User: How can a binder cover a mostly helical surface where small nonpolar side chains lie among charged ones, without burying a charge unpaired? The target is a PTS EIIB type-1 domain-containing protein from Coriobacteriia.

Target sequence: MASIFERITEAFKSDDSEVVKEAVKAAATAGNILQAVGGKENVESVANCATRLRLTLKDTSKVDYAGCMAAGAIGIVKPEDEANGVHVVLGSDKVQNVTDAFKELL

Starting minibinder: SLKELIKEIKEMISILISMIEEVNKDKKLSKKTKKIIRTILNTIIAFLVPILLKLKKLLKKNQ

Computed backbone of the complex, before any changes:
């Protein structure tokens, strides 16, 4: 039987080191944002648009804005038409990978 | 199996997240020590998540 390591290695065989590095960076960004928004218990929903990670939080006062910026956020938006909405601006290059990773943390 | 491996990695991630939550609640640790521990735990998680996503894609292709 092929070892677990051989199966994982084969899954990444077509990826170069820069693709793997970017995937790890996106997962690290997701984890840091999760901590900055008060942890998985504070997150009610996760989606994204072209440039933003769109969160609904139980308690928006728990958001550590400095922590989000340190994680790589370009900006933080609290939309006036979403009482508990918090949008983390990440840019089109990163947002999908970060969102995908963020969902796996919940 | 592939499904079992996915389940085990998800459980490891869940445990690591729970450890971060315990660190955040700890009243005895300094702010600096908490940051170091969270960085280590988040780094481990950051390596596991891409593996999980790749395995999930592989499972979907094999259905």
């Amino acid at each position: 039987m092929a070892s677990i390591f051989e199966r994982i290695t084969e899954a990444f065989k077509s990826d170069d080191s820069e693709v793997v590095k970017e995937a790890v960076k996106a997962a690290a960004t997701a984890g840091n944002i999760l901590q900055a928004v008060g942890g998985k218990e504070n997150v009610e929903s996760v989606a994204n648009c072209a440039t933003r990670l769109r969160l609904t939080l139980k308690d928006t006062s728990k958001v550590d804005y400095a922590g989000c910026m340190a994680a790589g956020a370009i900006g933080i938006v609290k939309p006036e038409d979403e009482a508990n909405g918090v949008h983390v601006v990440l840019g089109s290059d990163k947002v999908q990978n970060v969102t995908d990773a963020f969902k796996e943390l919940l | 199996s592939l499904k079992e491996l996915i389940k085990e990695i998800k459980e490891m991630i869940s445990i690591l997240i729970s450890m971060i939550e315990e660190v955040n609640k700890d009243k005895k640790l300094s702010k600096k020590t908490k940051k170091i521990i969270r960085t280590i735990l988040n780094t481990i998680i950051a390596f596991l998540v891409p593996i999980l996503l790749k395995l999930k894609k592989l499972l979907k292709k094999n259905q």

Advisor: It has to match both shape and charge. All structures and binding outcomes here are predictions from modelled target–binder complexes, not measurements. Each mutant is built from and compared with the incumbent, the best design so far.

User: What comes of changing the binder's glutamate 21 to tryptophan, arginine 38 to tyrosine and lysine 54 to valine?

Advisor: Computed binding goes down sharply. Originally, Glu21 in helix 1 sits near the target's like-charged Glu41. In helix 2, Arg38 rests against target Gln35, while Lys54 lies over Ala11 and Phe12 and forms a salt bridge with Asp15. The mutant has no reliable modelled complex, and no single replacement can be blamed.

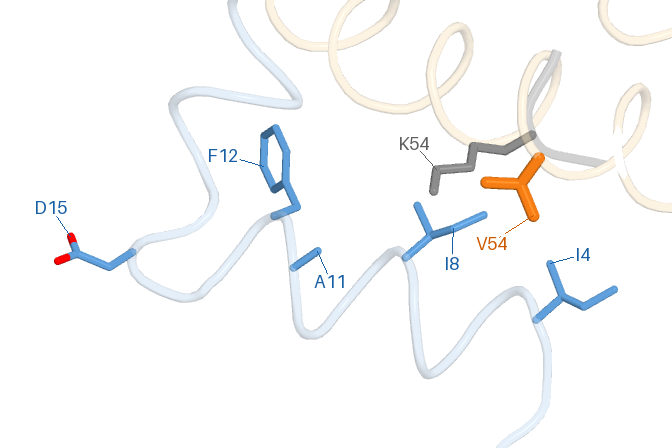
Lysine 54 to valine, with the old side chain gray, the new one orange, and target Ile4, Ile8, Ala11, Phe12 and Asp15 blue. Only one of the repeated predictions is pictured each time, with dashes for its possible hydrogen bonds; the text counts only contacts that most of the models share.

User: And alanine 46 to methionine?

Advisor: Predicted affinity is far lower. Ala46, in helix 2, nestles against target Ala27 and Ala28. With methionine the binder's placement becomes uncertain, probably because such closely packed helices leave no room for a long side chain.

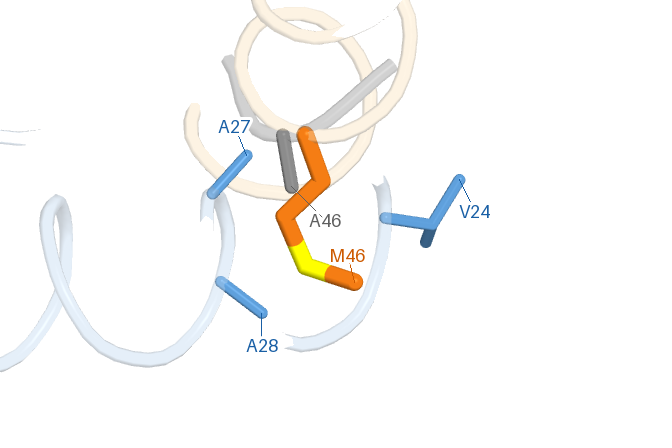
Alanine 46 to methionine, beside target Val24, Ala27 and Ala28.

User: What about lysine 54 to serine alone?

Advisor: This is predicted to be severely damaging, and no dependable binding mode emerges. Serine is presumably too short to cover target Ala11 and Phe12, and it has no charge to offer Asp15.

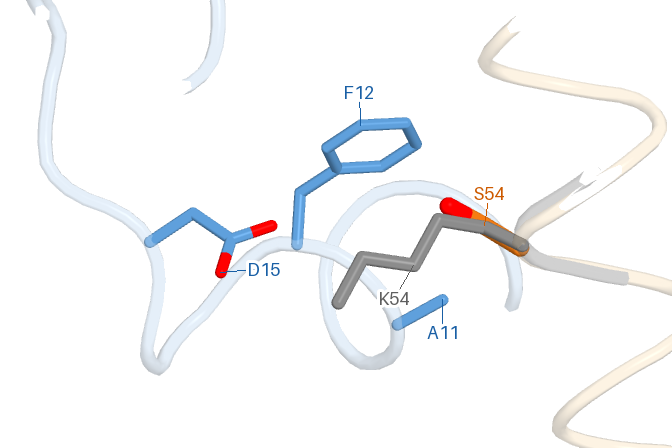
Lysine 54 to serine, laid onto the earlier design's pose, near target Ala11, Phe12 and Asp15.

User: How does leucine 52 to aspartate fare?

Advisor: It badly underperforms in silico. Leu52, in helix 2, leans on target Glu104. Aspartate would put one negative charge beside another, which may explain why the mutant finds no convincing fit.

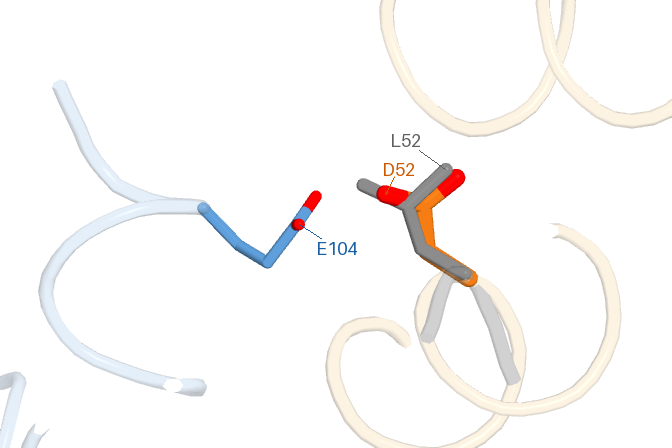
Leucine 52 to aspartate, next to target Glu104.

User: And its neighbour, leucine 53 to alanine?

Advisor: That is expected to reduce affinity greatly. Leu53 lies against target Asp100 and Glu104, and the mutant cannot be placed reliably. Even acidic side chains offer carbon atoms for packing, which alanine probably cannot reach.

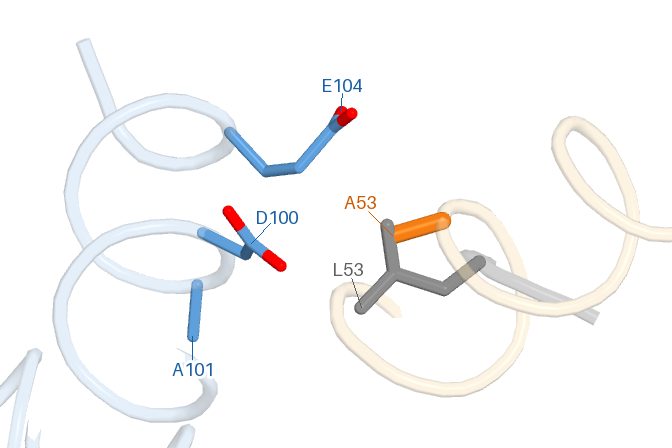
Leucine 53 to alanine, with target Asp100, Ala101 and Glu104.

User: What does asparagine 24 to arginine do?

Advisor: Computed binding goes up, and this mutant becomes the incumbent. Asn24, in helix 1, only grazes target Gln35, whereas arginine hydrogen-bonds to its backbone, probably thanks to its longer reach. Binder Lys25 also gains a salt bridge with target Glu41, and binder Asn42 meets Gly31.

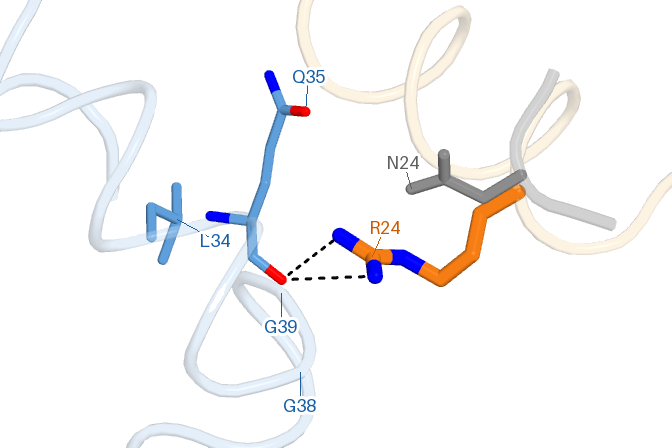
Asparagine 24 to arginine, near target Leu34, Gln35, Gly38 and Gly39.

User: And serine 14 to aspartate?

Advisor: Predicted affinity is higher, so the replacement is kept. Ser14, in helix 1, scarcely reaches target Lys40; aspartate forms a salt bridge with it, the likely source of the gain. Binder Lys10 adds a hydrogen bond to the backbone of target Glu104, though Lys25 loses its bridge.

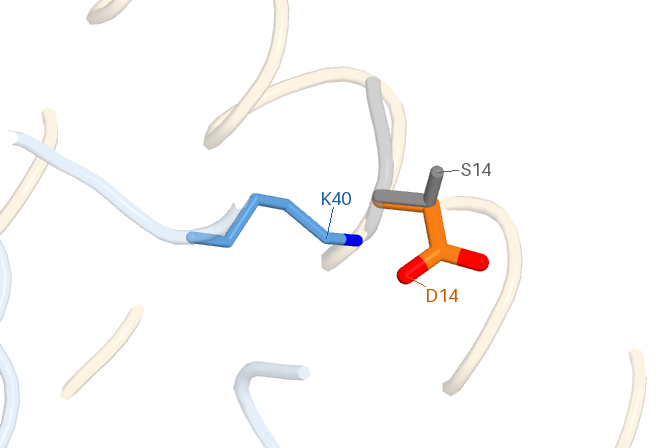
Serine 14 to aspartate, beside target Lys40.

User: What about lysine 10 to leucine?

Advisor: Computed binding drops steeply. Lys10, in helix 1, hydrogen-bonds to the backbone of target Glu104 and Leu106. Leucine's side chain cannot donate such bonds, a plausible reason the complex becomes ill defined.

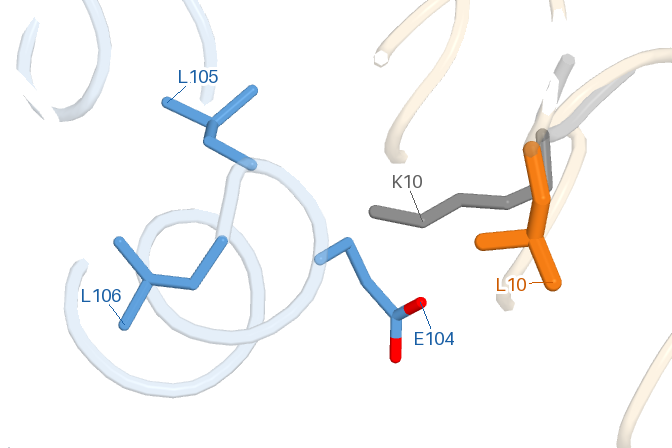
Lysine 10 to leucine, laid onto the earlier design's pose, with target Glu104, Leu105 and Leu106.

User: How about arginine 24 to leucine, leucine 53 to phenylalanine and lysine 54 to arginine together?

Advisor: The combination is predicted to be very damaging. In the incumbent, Arg24 now touches target Gly38 and bonds to its backbone, Leu53 meets Glu104, and Lys54 engages Phe12 and Asp15. No trustworthy complex shows what replaces these contacts. Lost hydrogen bonding or added bulk could be responsible, but the effects cannot be separated.

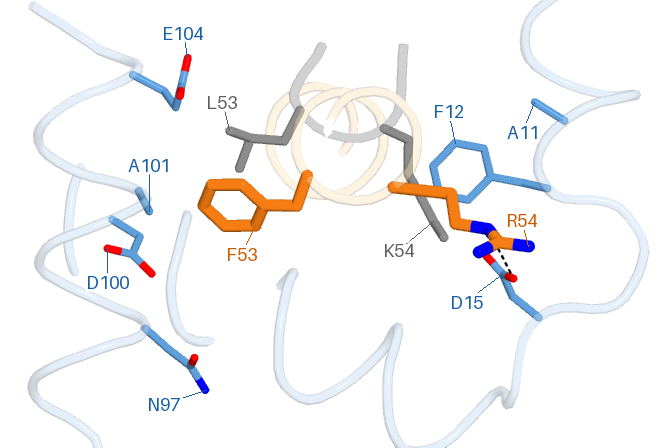
Lysine 54 to arginine and leucine 53 to phenylalanine, with target residues including Phe12, Asp15, Asp100 and Glu104.

User: And arginine 38 to valine?

Advisor: It underperforms in silico, so arginine stays. Arg38 both lies against target Gln35 and hydrogen-bonds to it. Valine keeps no consistent target contact, apparently lacking the reach and the polar tip.

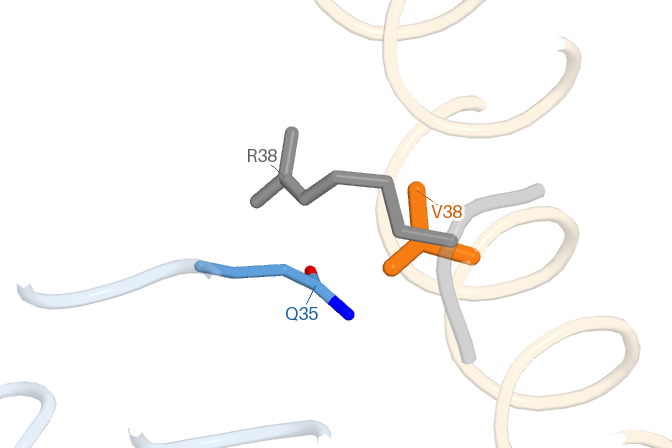
Arginine 38 to valine, near target Gln35.

User: What happens with proline 50 to valine?

Advisor: It is predicted to be tolerated, with about the same affinity, and the incumbent stands. Pro50, in helix 2, touches target Ala23, Val24 and Ala27; valine trades Ala27 for Phe12. Binder Val49 also picks up target Leu105, and binder Leu58 reaches Glu10 and Ala11. Extra contacts need not improve computed binding.

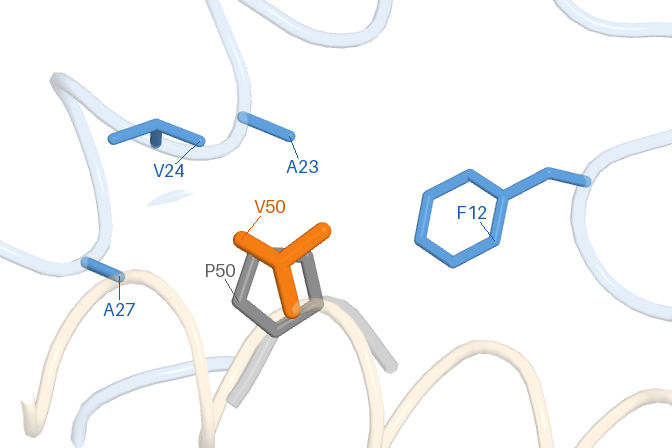
Proline 50 to valine, among target Phe12, Ala23, Val24 and Ala27.

User: What if proline 50 to valine comes with leucine 5 to aspartate and lysine 28 to serine?

Advisor: This mutant outperforms the incumbent in silico, and all three replacements carry forward. In helix 1, Asp5 keeps leucine's contact with target Ile4 and adds a salt bridge to Arg7. Loop position 28 has no lasting target contact either way. The contact changes seen with Val50 alone recur, and binder Ile17 leaves target Lys40. The new bridge is a plausible contributor, but nothing isolates it.

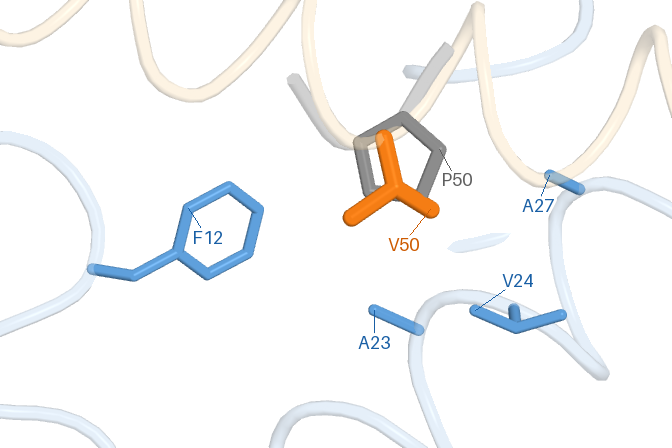
Proline 50 to valine in the combined mutant, with target Phe12, Ala23, Val24 and Ala27.

User: And isoleucine 20 to threonine?

Advisor: Predicted affinity is essentially unchanged, and isoleucine stays. Ile20, in helix 1, rests on target Gln35, which threonine merely brushes. Binder Asn42 gains a hydrogen bond to Gln35, while binder Lys10 nears the target's like-charged Lys40, so the effects may cancel.

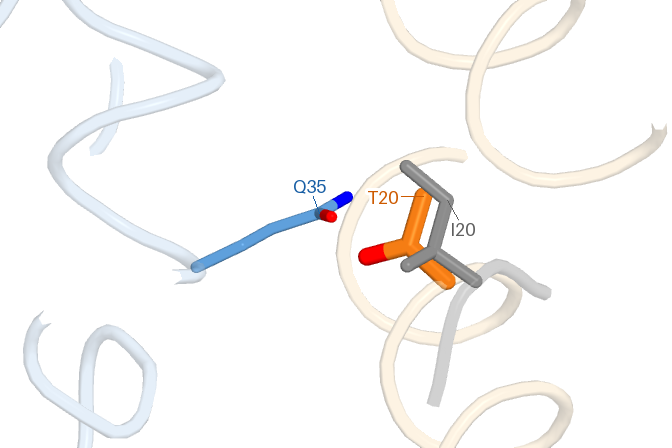
Isoleucine 20 to threonine, beside target Gln35.

User: What about lysine 54 to leucine?

Advisor: Computed binding falls heavily, with no credible docked arrangement. Leucine could in principle cover target Ala11 and Phe12 as lysine does, but cannot pair with Asp15. Taken with the serine mutant, this suggests the charge matters.

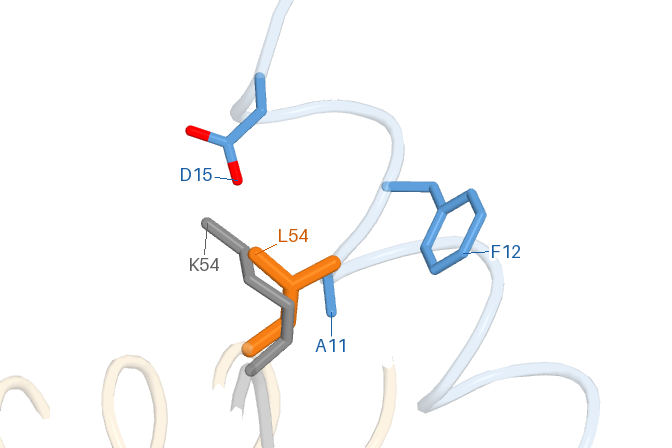
Lysine 54 to leucine, near target Ala11, Phe12 and Asp15.

User: How does isoleucine 17 to valine fare?

Advisor: It is expected to enhance affinity, giving a new incumbent. Ile17, in helix 1, touches target Leu105; the smaller valine touches Lys40 instead, and binder Val49 also loses Leu105. These contacts do not readily explain the gain.

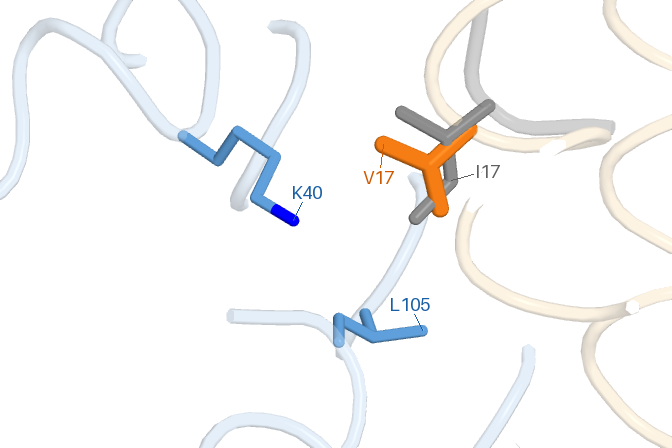
Isoleucine 17 to valine, with target Lys40 and Leu105.

User: And aspartate 5 to leucine, asparagine 42 to glutamine and valine 50 to proline?

Advisor: Predicted affinity is lower, so none is kept. Leu5 touches target Ile4 and Arg7 without the salt bridge. In helix 2, Asn42 hydrogen-bonds to target Asn32 and the Ala28 backbone; glutamine bonds to the backbone of Gly31 instead, a residue both touch. Pro50 trades Phe12 back for Ala27.

Elsewhere, binder Glu21 gains contacts with target Gly39 and Lys40, and Arg24 with Gly38, but binder Leu2 and Leu55 leave Arg7, and Arg38 loses its bond to Gln35. Since proline and valine were comparable earlier, positions 5 and 42 are the likelier causes, though neither is isolated.

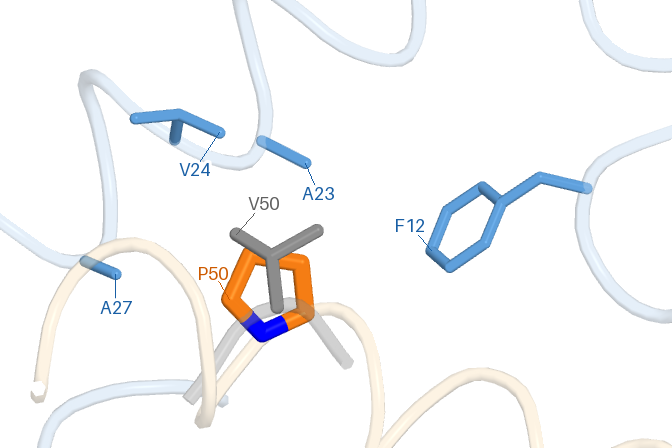
Valine 50 to proline, among target Phe12, Ala23, Val24 and Ala27.

User: Which design is best overall?

Advisor: The incumbent carrying Asp5, Asp14, Val17, Arg24, Ser28 and Val50, which far outperforms the starting design in silico and has a confidently predicted interface.

Its sequence: SLKEDIKEIKEMIDILVSMIEEVRKDKSLSKKTKKIIRTILNTIIAFLVVILLKLKKLLKKNQ

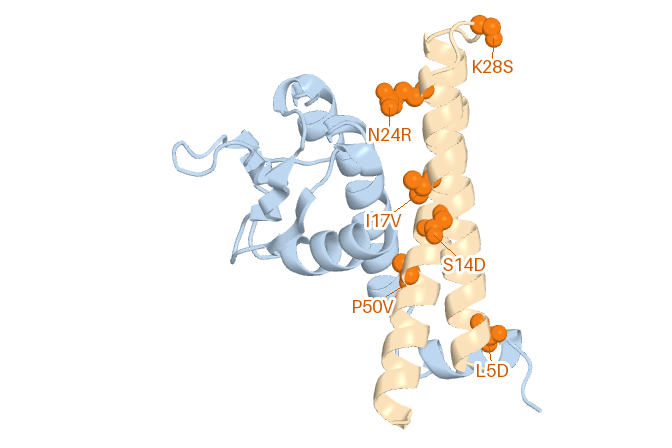
The final complex, with the target pale blue, the binder pale orange and side chains that differ from the start as orange spheres.

User: What does this target want from a binder?

Advisor: The predictions favor a closely fitting, largely nonpolar helix 2: small Ala46 against target Ala27 and Ala28, valine or proline at 50, and leucines at 52 and 53 against target Glu104. Around it they favor matched polar partners: binder Lys54 with target Asp15, Asp14 with Lys40, Arg38 with Gln35, Lys10 with the target's C-terminal backbone and, less certainly, Asp5 with Arg7 and Asn42 with Asn32. Val17 and Arg24 are also favored, although Arg24 shows no steady contact in the final complex.

They argue against bulk at 46, negative charge at 52, truncation at 53, and shorter, uncharged side chains at 10, 38 and 54.